# Side-chain swaps in a minibinder for a DUF1801 protein

The target is a DUF1801 domain-containing protein from Methanobacteriales.

Target sequence: MAERVKLDEYLGDYPRDIQILSRKLRDLILDIEPEFDEVIRWNNLTYGRGKMLMAIVIHKKHLNLEFANGRSLVESGFPLEGTGKNLRHLKILTEPDLESDLLRKIIKKIHRNRFK

Starting binder: SAEEAAKKFKELAKEITKDDGDLKFMVKHRLEAITDRSNTPEVLRKGMLGLFEFLLDAVADNPEYFKKLAEIKKEFKNSDVDLEKSKKVLQQ

Structure prediction before any mutation:
Amino acid sequence: MAERVKLDEYLGDYPRDIQILSRKLRDLILDIEPEFDEVIRWNNLTYGRGKMLMAIVIHKKHLNLEFANGRSLVESGFPLEGTGKNLRHLKILTEPDLESDLLRKIIKKIHRNRFK
Amino acid sequence: SAEEAAKKFKELAKEITKDDGDLKFMVKHRLEAITDRSNTPEVLRKGMLGLFEFLLDAVADNPEYFKKLAEIKKEFKNSDVDLEKSKKVLQQ
Repeated sequence: MAERVKLDEYLGDYPRDIQILSRKLRDLILDIEPEFDEVIRWNNLTYGRGKMLMAIVIHKKHLNLEFANGRSLVESGFPLEGTGKNLRHLKILTEPDLESDLLRKIIKKIHRNRFK
Repeated sequence: SAEEAAKKFKELAKEITKDDGDLKFMVKHRLEAITDRSNTPEVLRKGMLGLFEFLLDAVADNPEYFKKLAEIKKEFKNSDVDLEKSKKVLQQ
């Protein structure tokens, strides 16, 4: 059984609202993609399989969910932010943002693209 | 000092990322996140050491950049962090 990161230790330095939001986003990602590896890399929670596909980037009052292949997602019609070559992100401000169909569709799209 | 190392980091990172838009915006966005979220010197230190490792990984095939960046990281790691002075340097 593969062990997940020690999430309590990683999040402990941040405000409680950010800790709660981060845990819920992480749970959503792993619920949709239970086979993704969870790794703390470069001081960020990262998710992927063999390659980092998403990262949770903590701000003071919000999260950005970063997508390494975000240009492809924008070309598929998903409204993501960012002006890099491929890197895009989605801002997560509050718990209701985690309930959006948009977020679930993006995470599922990443799964399908991984197998193509 | 940590502030001097932070300034050197920004100058070298600007040179390293000049022609790589994803790398440039990742460094920029990580600095913004680190300075926004850090409420103690230790949180800022952990974030910055992570960003140093990110950029070191990105230049692993360039010995000159790798060596310069590693020296700056060593200076940063061996220095005490003044939270507000470091934030000012990183936000400029």

Every structure and change in binding described here is a computed prediction, not a measurement.

## p.Glu53Phe

Binder Glu53, in helix 3, only grazes target Trp42. Does the binder attach better after p.Glu53Phe?

No, the predicted binding is about as before. Phe53 also just grazes Trp42, so the ring seems poorly placed to stack. The starting design remains the incumbent, the best so far.

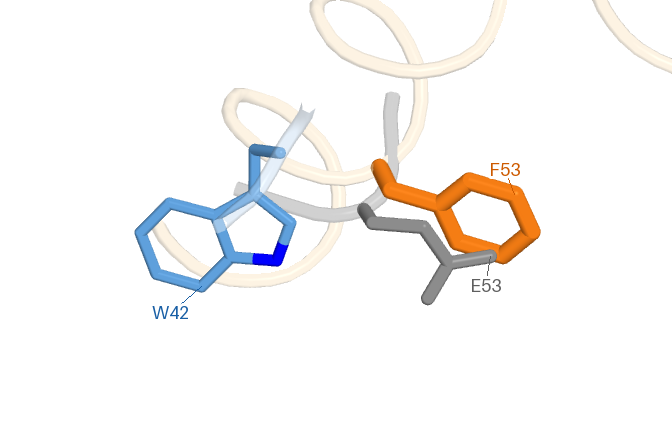
Close-up of p.Glu53Phe beside target Trp42, with the old side chain gray, the new one orange and the target's residues blue. In every panel, a dashed line is a polar contact in that particular model; the discussion ignores those that don't recur across predictions.

## p.Arg37Lys and p.Asn78Lys

Binder Arg37, in helix 2, lies against target Tyr14, Ile58 and His59, hydrogen-bonding to Tyr14 and the Ile58 backbone. Asn78, in the binder's helix 4, has no steady target contact. Do p.Arg37Lys and p.Asn78Lys together improve or spoil binding?

They seem to do neither in the prediction. Neither lysine keeps hold of the target, and the contacts do not explain why losing the arginine's bonds costs so little.

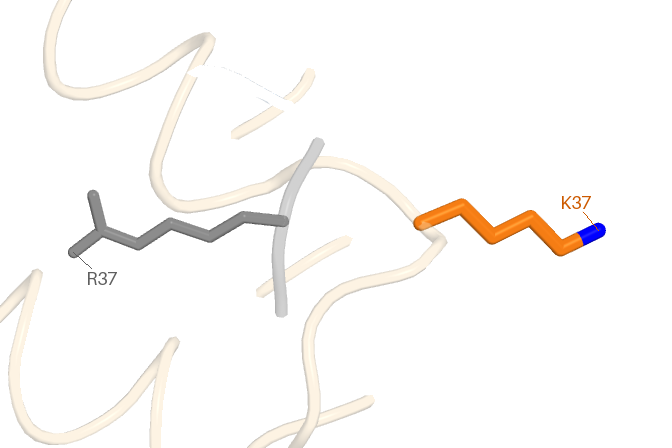
Close-up of p.Arg37Lys, with the old binder laid onto the new pose and no target residue near enough to draw.

## p.Leu51Phe and p.Phe54Ala

In the binder's helix 3, Leu51 brushes target Trp42 and Phe54 rests on it. Is pairing p.Leu51Phe with p.Phe54Ala deleterious?

Yes, severely so for predicted binding. Both new residues touch Trp42, but binder Asp57 loses its hydrogen bond to it. Moving the bulk may disturb the fit around the tryptophan, though neither swap can be blamed alone.

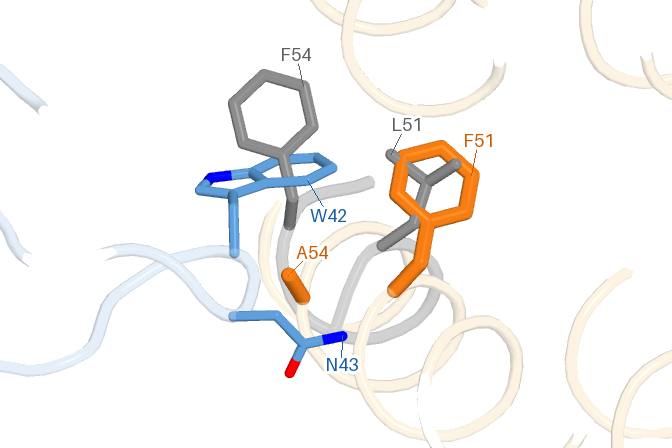
Close-up of p.Phe54Ala and p.Leu51Phe with target Trp42 and Asn43.

## p.Asp36Ile

Binder Asp36, in helix 2, touches target Lys60 and hydrogen-bonds to its backbone. Is binding better after p.Asp36Ile, or not?

It is predicted to be far worse. The candidate cannot be placed reliably on the target, so its contacts are unknown. A branched, hydrophobic side chain may suit this polar loop poorly.

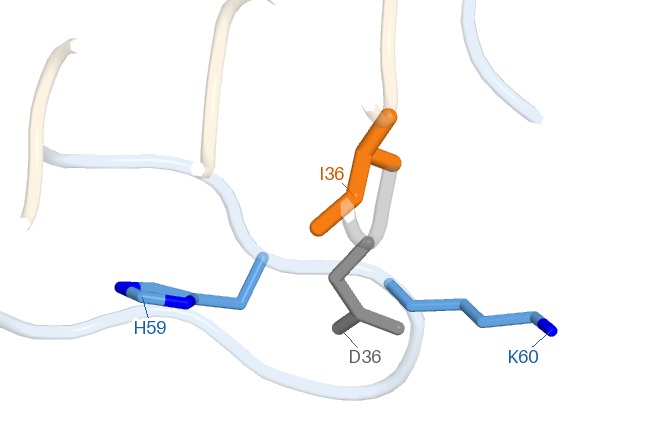
Close-up of p.Asp36Ile with target His59 and Lys60.

## p.Phe25Glu and p.Asp57Glu

Binder Phe25, in helix 2, covers target loop residues Thr83 and Gly84, while binder Asp57, in helix 3, hydrogen-bonds to target Trp42. True or false: p.Phe25Glu with p.Asp57Glu costs the binder some binding.

False; it is predicted to gain, and this candidate becomes the incumbent. Glu25 touches target Gly82 and hydrogen-bonds to Thr83's side chain and backbone. Glu57 keeps the Trp42 bond, rests against that ring and adds a salt bridge to target Arg41, probably through its longer reach. Either swap or both could be responsible.

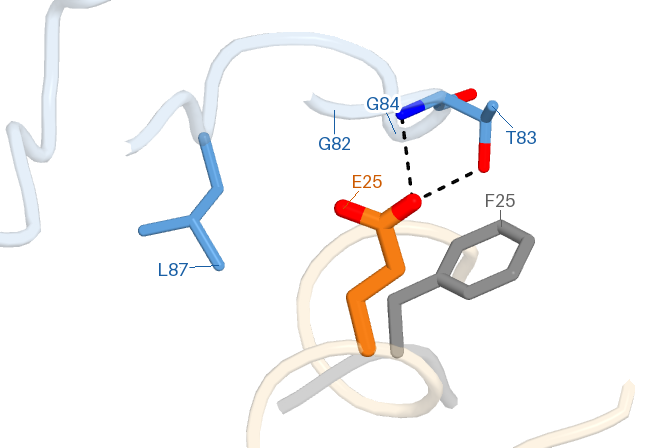
Close-up of p.Phe25Glu with target Gly82, Thr83, Gly84 and Leu87.

## p.Glu32Asp

Binder Glu32, in helix 2, skims target His59. Does p.Glu32Asp make the binder attach better?

No, modelled binding is about the same. Asp32 has equally slight contact, suggesting that length matters little at this edge of the interface.

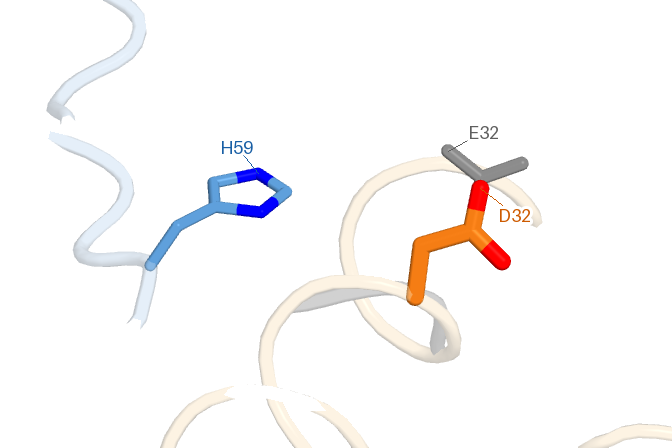
Close-up of p.Glu32Asp with target His59.

## p.Glu53Gln

Binder Glu53 still sits at the fringe of target Trp42. Does p.Glu53Gln tend to help or harm binding?

Neither, according to the prediction. Gln53 settles closer against Trp42, but as with phenylalanine, giving up the charge here seems to matter little.

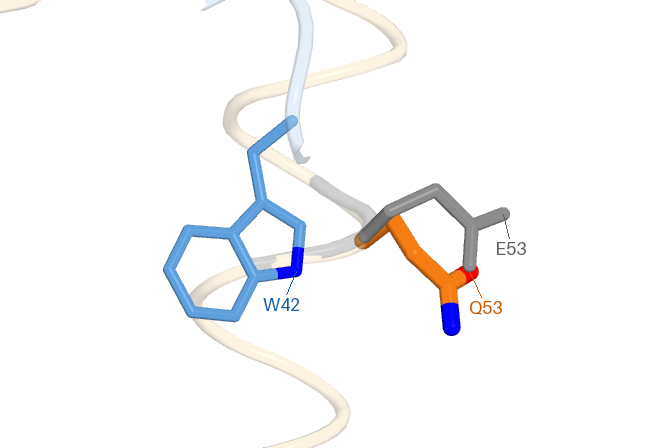
Close-up of p.Glu53Gln with target Trp42.

## p.Phe54Met

Binder Phe54 lies against Trp42, a loop residue of the target. Is p.Phe54Met deleterious?

No; it is predicted to be advantageous, and joins both glutamate swaps in the new incumbent. Met54 keeps the Trp42 contact, while binder Met26 now reaches that ring too and binder Arg30 meets target Val57. The slimmer, flexible side chain may let helix 2 settle more snugly.

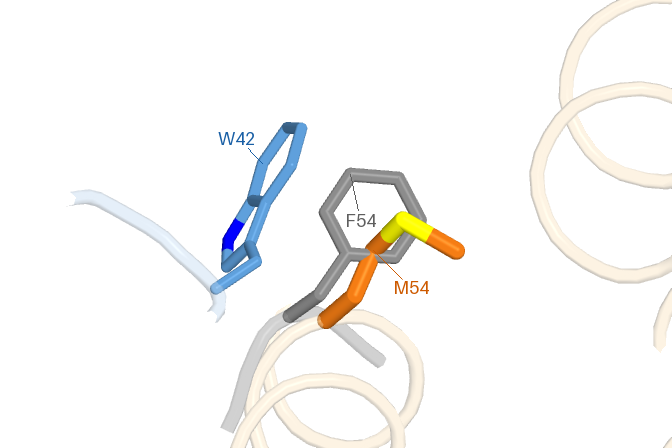
Close-up of p.Phe54Met with target Trp42.

## p.Asp36Lys and p.Met54Val

Binder Asp36 bonds to the backbone of target Lys60, and binder Met54 leans on target Trp42. Is binding better with p.Asp36Lys and p.Met54Val?

Not better; it is predicted to be essentially unchanged, so the incumbent stays. Lys36 touches Lys60 without the hydrogen bond, and Val54 still meets Trp42. Unless the swaps offset each other, that bond is dispensable, and its loss alone would not explain the isoleucine result.

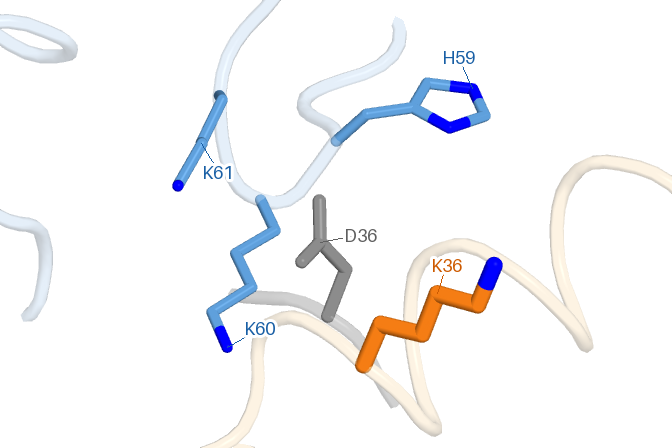
Close-up of p.Asp36Lys with target His59, Lys60 and Lys61.

## p.Asp36Glu and p.Gly50Asp

Binder Asp36 holds the target's Lys60 backbone, while Gly50, in the binder's helix 3, lightly touches target Trp42 and Asn43. True or false: p.Asp36Glu with p.Gly50Asp weakens binding.

True, and the predicted loss is large. Glu36 keeps the backbone bond and adds one to target His59, and Asp50 presses on Trp42, but binder Arg37 slips off target Ile58 and His59. Crowding at position 50 is one possible cause, though the swaps are not tested separately.

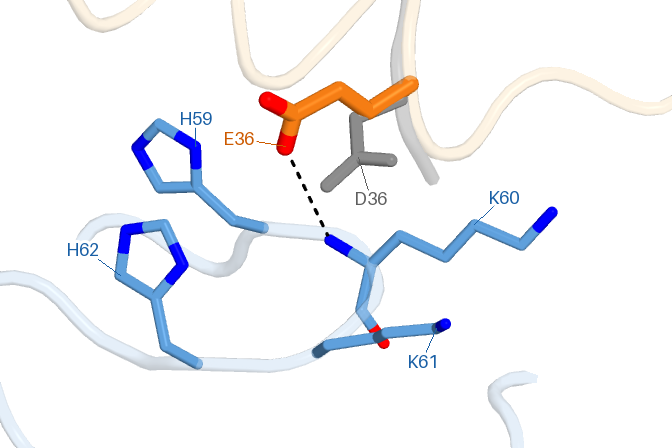
Close-up of p.Asp36Glu with target His59, Lys60, Lys61 and His62.

## p.Met54Trp

Binder Met54 shares target Trp42 with binder Met26. Does the binder attach better after p.Met54Trp?

No, it is expected to attach less well. Trp54 touches target Trp42 and Met52, but binder Met26 loses both Trp42 and target Leu87. As with phenylalanine, a large ring here seems to keep Met26 from the target's tryptophan.

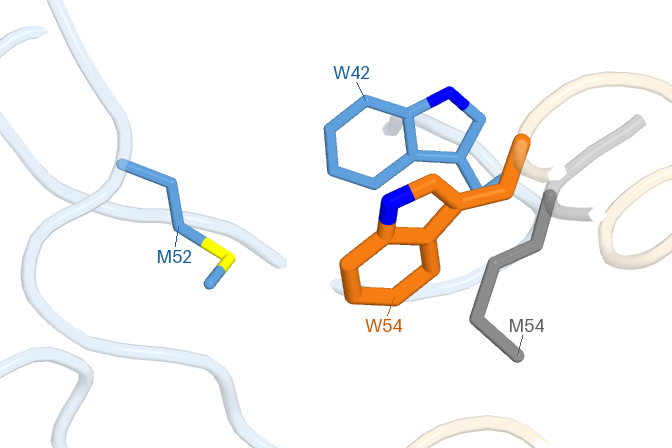
Close-up of p.Met54Trp with target Trp42 and Met52.

## p.Phe9Leu

Binder Phe9, in helix 1, makes no lasting contact with the target. Does p.Phe9Leu improve or spoil binding?

It appears to do neither in the model. Leu9 also stays clear of the target, which probably explains the tolerance. Small contact gains elsewhere bring no evident benefit.

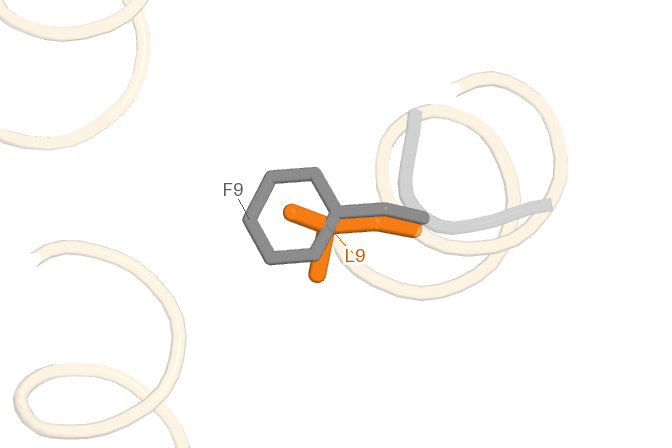
Close-up of p.Phe9Leu, with no target residue near enough to draw.

## p.Ala33Asn

Binder Ala33, in helix 2, sits against target His59. Is p.Ala33Asn deleterious?

Yes, the predicted damage is large. Asn33 hydrogen-bonds to the backbone of target Ile58, while binder Arg37 loses its own bond there and its contacts with Ile58 and His59. The larger side chain apparently intrudes on a tight spot and displaces its neighbour.

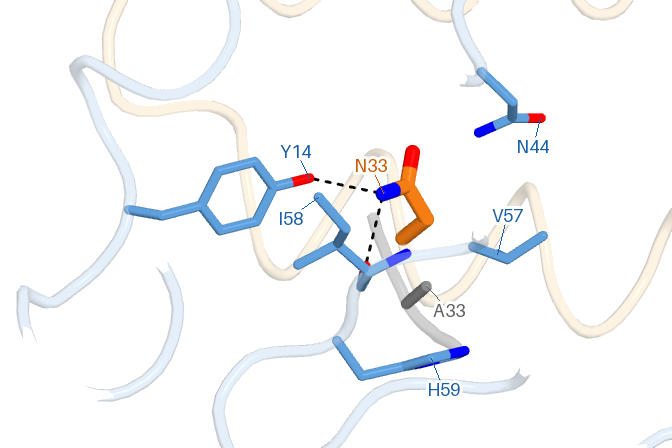
Close-up of p.Ala33Asn with target Tyr14, Asn44, Val57, Ile58 and His59.

## p.Asn39Tyr and p.Gly50Trp

Asn39, in a binder loop, brushes target Pro15, and binder Gly50 grazes target Trp42 and Asn43. Is binding better after p.Asn39Tyr and p.Gly50Trp, or not?

It is computed to be much worse. Tyr39 finds no steady partner. Trp50 lies against Trp42 and Asn43, but binder Asp36 lets go of target Lys60, and binder Arg37 stops packing against target Ile58. Bulk at position 50 may wedge the proteins apart, although again a second swap clouds the cause.

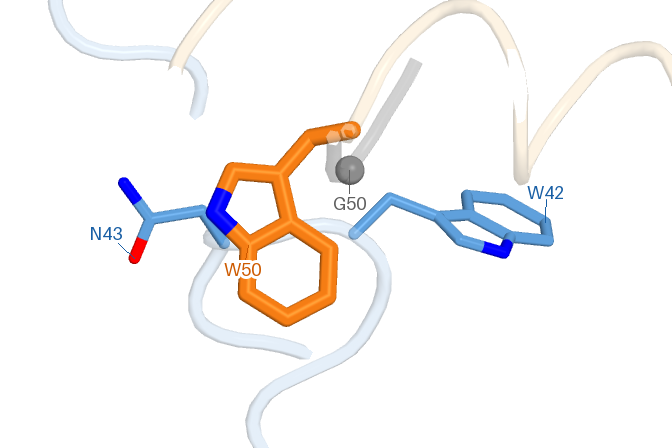
Close-up of p.Gly50Trp with target Trp42 and Asn43.

## p.Glu25Pro and p.Ala33Met

Binder Glu25 hydrogen-bonds to target Thr83, and binder Ala33 nestles against target His59. True or false: p.Glu25Pro with p.Ala33Met costs binding.

True; much of it is predicted to be lost. Pro25 only skims target Thr83 and Gly84. Met33 touches target Val57 and His59, while binder Arg30 leaves Val57 and binder Arg37 stops packing against target Ile58. Proline removes hydrogen bonds and may distort the helix, and methionine may crowd its neighbours, so either could contribute.

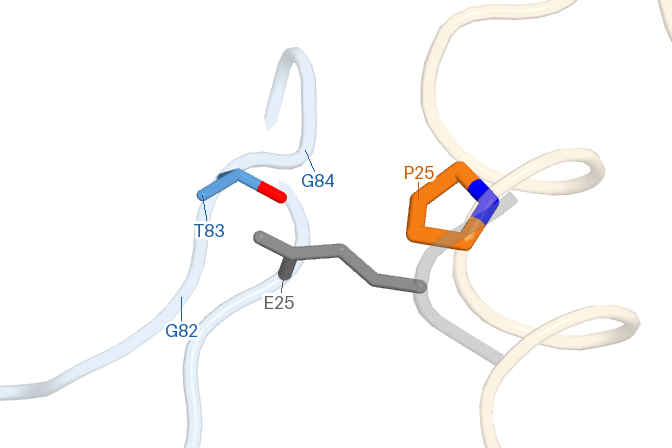
Close-up of p.Glu25Pro with target Gly82, Thr83 and Gly84.

## p.Ala33Arg and p.Met54Phe

Binder Ala33 touches target His59, and binder Met54 touches target Trp42. Does the binder attach better with p.Ala33Arg and p.Met54Phe?

No, it is predicted to attach far less well, and no trustworthy arrangement of the complex emerges. Phe54 undoes an earlier gain, but previous designs dock with it, so overfilling position 33 is the likelier main cause.

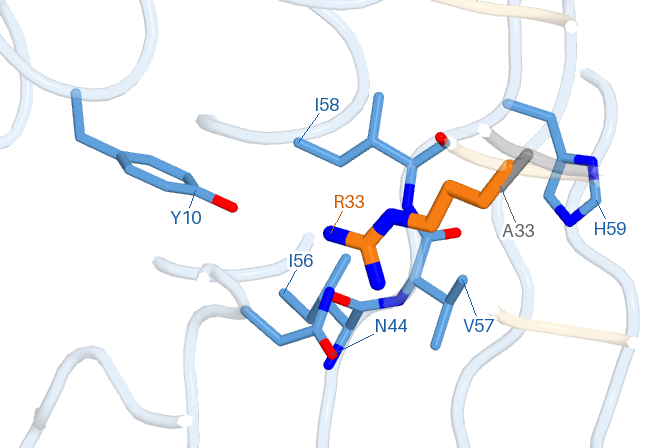
Close-up of p.Ala33Arg, laid onto the earlier design's pose, with target Tyr10, Asn44, Ile56, Val57, Ile58 and His59.

## p.Asp22Leu and p.Glu53Asp

Binder Asp22, in helix 2, hydrogen-bonds to the backbones of target Lys85, Asn86 and Leu87. Binder Glu53 grazes target Trp42. Do p.Asp22Leu and p.Glu53Asp improve or spoil binding?

They are predicted to spoil it. Leu22 touches Asn86 and Leu87 without hydrogen bonds, and binder Glu25 shifts its bonds from target Thr83 to the Lys85 and Asn86 backbones. Asp53 stays peripheral. Since position 53 tolerates other swaps, losing the carboxylate at 22 probably matters more.

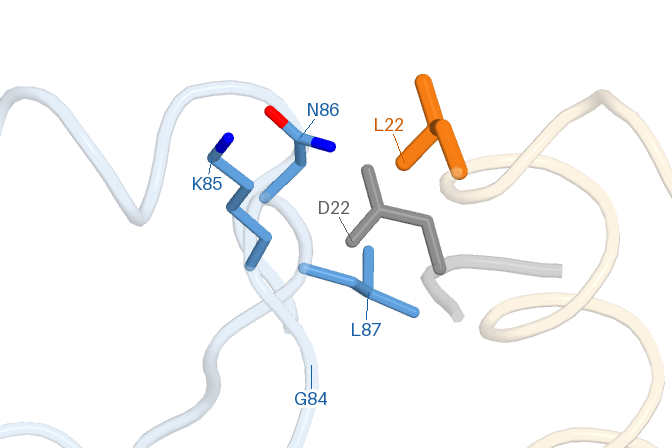
Close-up of p.Asp22Leu with target Gly84, Lys85, Asn86 and Leu87.

## p.Arg37Lys and p.Glu57Asp

Binder Arg37 bonds to target Tyr14 and Ile58, and binder Glu57 to target Arg41 and Trp42. Is combining p.Arg37Lys with p.Glu57Asp deleterious?

Yes, predicted binding falls. Lys37 again has no steady contact, and Asp57 keeps the Trp42 hydrogen bond but misses the Arg41 salt bridge. Because Lys37 is tolerated in an earlier candidate, the shorter acid is the stronger suspect, though its effect is not isolated.

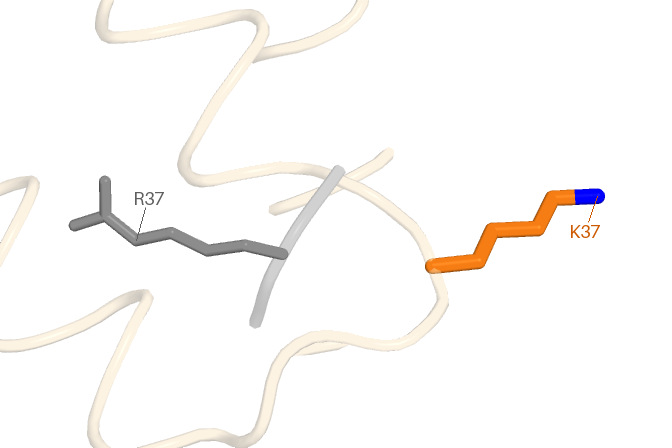
Close-up of p.Arg37Lys, with the old binder laid onto the new pose and no target residue near enough to draw.

## What this target wants from a binder

The best design carries p.Phe25Glu, p.Phe54Met and p.Asp57Glu. It is predicted to bind far better than the starting binder, with a confidently modelled interface.

Final binder: SAEEAAKKFKELAKEITKDDGDLKEMVKHRLEAITDRSNTPEVLRKGMLGLFEMLLEAVADNPEYFKKLAEIKKEFKNSDVDLEKSKKVLQQ

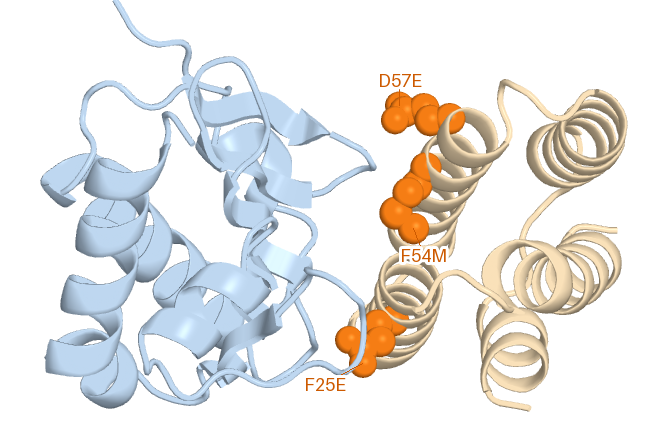
The whole final complex, with the target pale blue, the binder pale orange and the side chains that differ from the start as orange spheres.

The predictions favor acids at binder positions 22 and 25, where they hydrogen-bond to the target loop spanning Gly82 to Leu87. Around target Trp42, they favor a medium-sized hydrophobic residue at 54, notably methionine, alongside binder Met26, and a glutamate at 57 long enough to reach target Arg41.

Binder Arg30 and Lys46 form salt bridges to target Glu66 and Asp13, respectively, and binder Val43 rests on target Asp13 and Tyr14, but these positions and Met26 are untested. Binder Arg37 and Asp36 hold the target's Ile58 to Lys60 stretch, although each can give way to lysine in one pairing. Binder positions 9, 32 and 53 offer little with the swaps tried.

The predictions favor keeping binder Ala33 small and, less certainly, retaining Gly50. They argue against isoleucine at 36 and large rings at 54 and, from paired swaps only, against leucine at 22, proline at 25 and alanine at 54. A new contact is of little use if it pushes a neighbour off the target.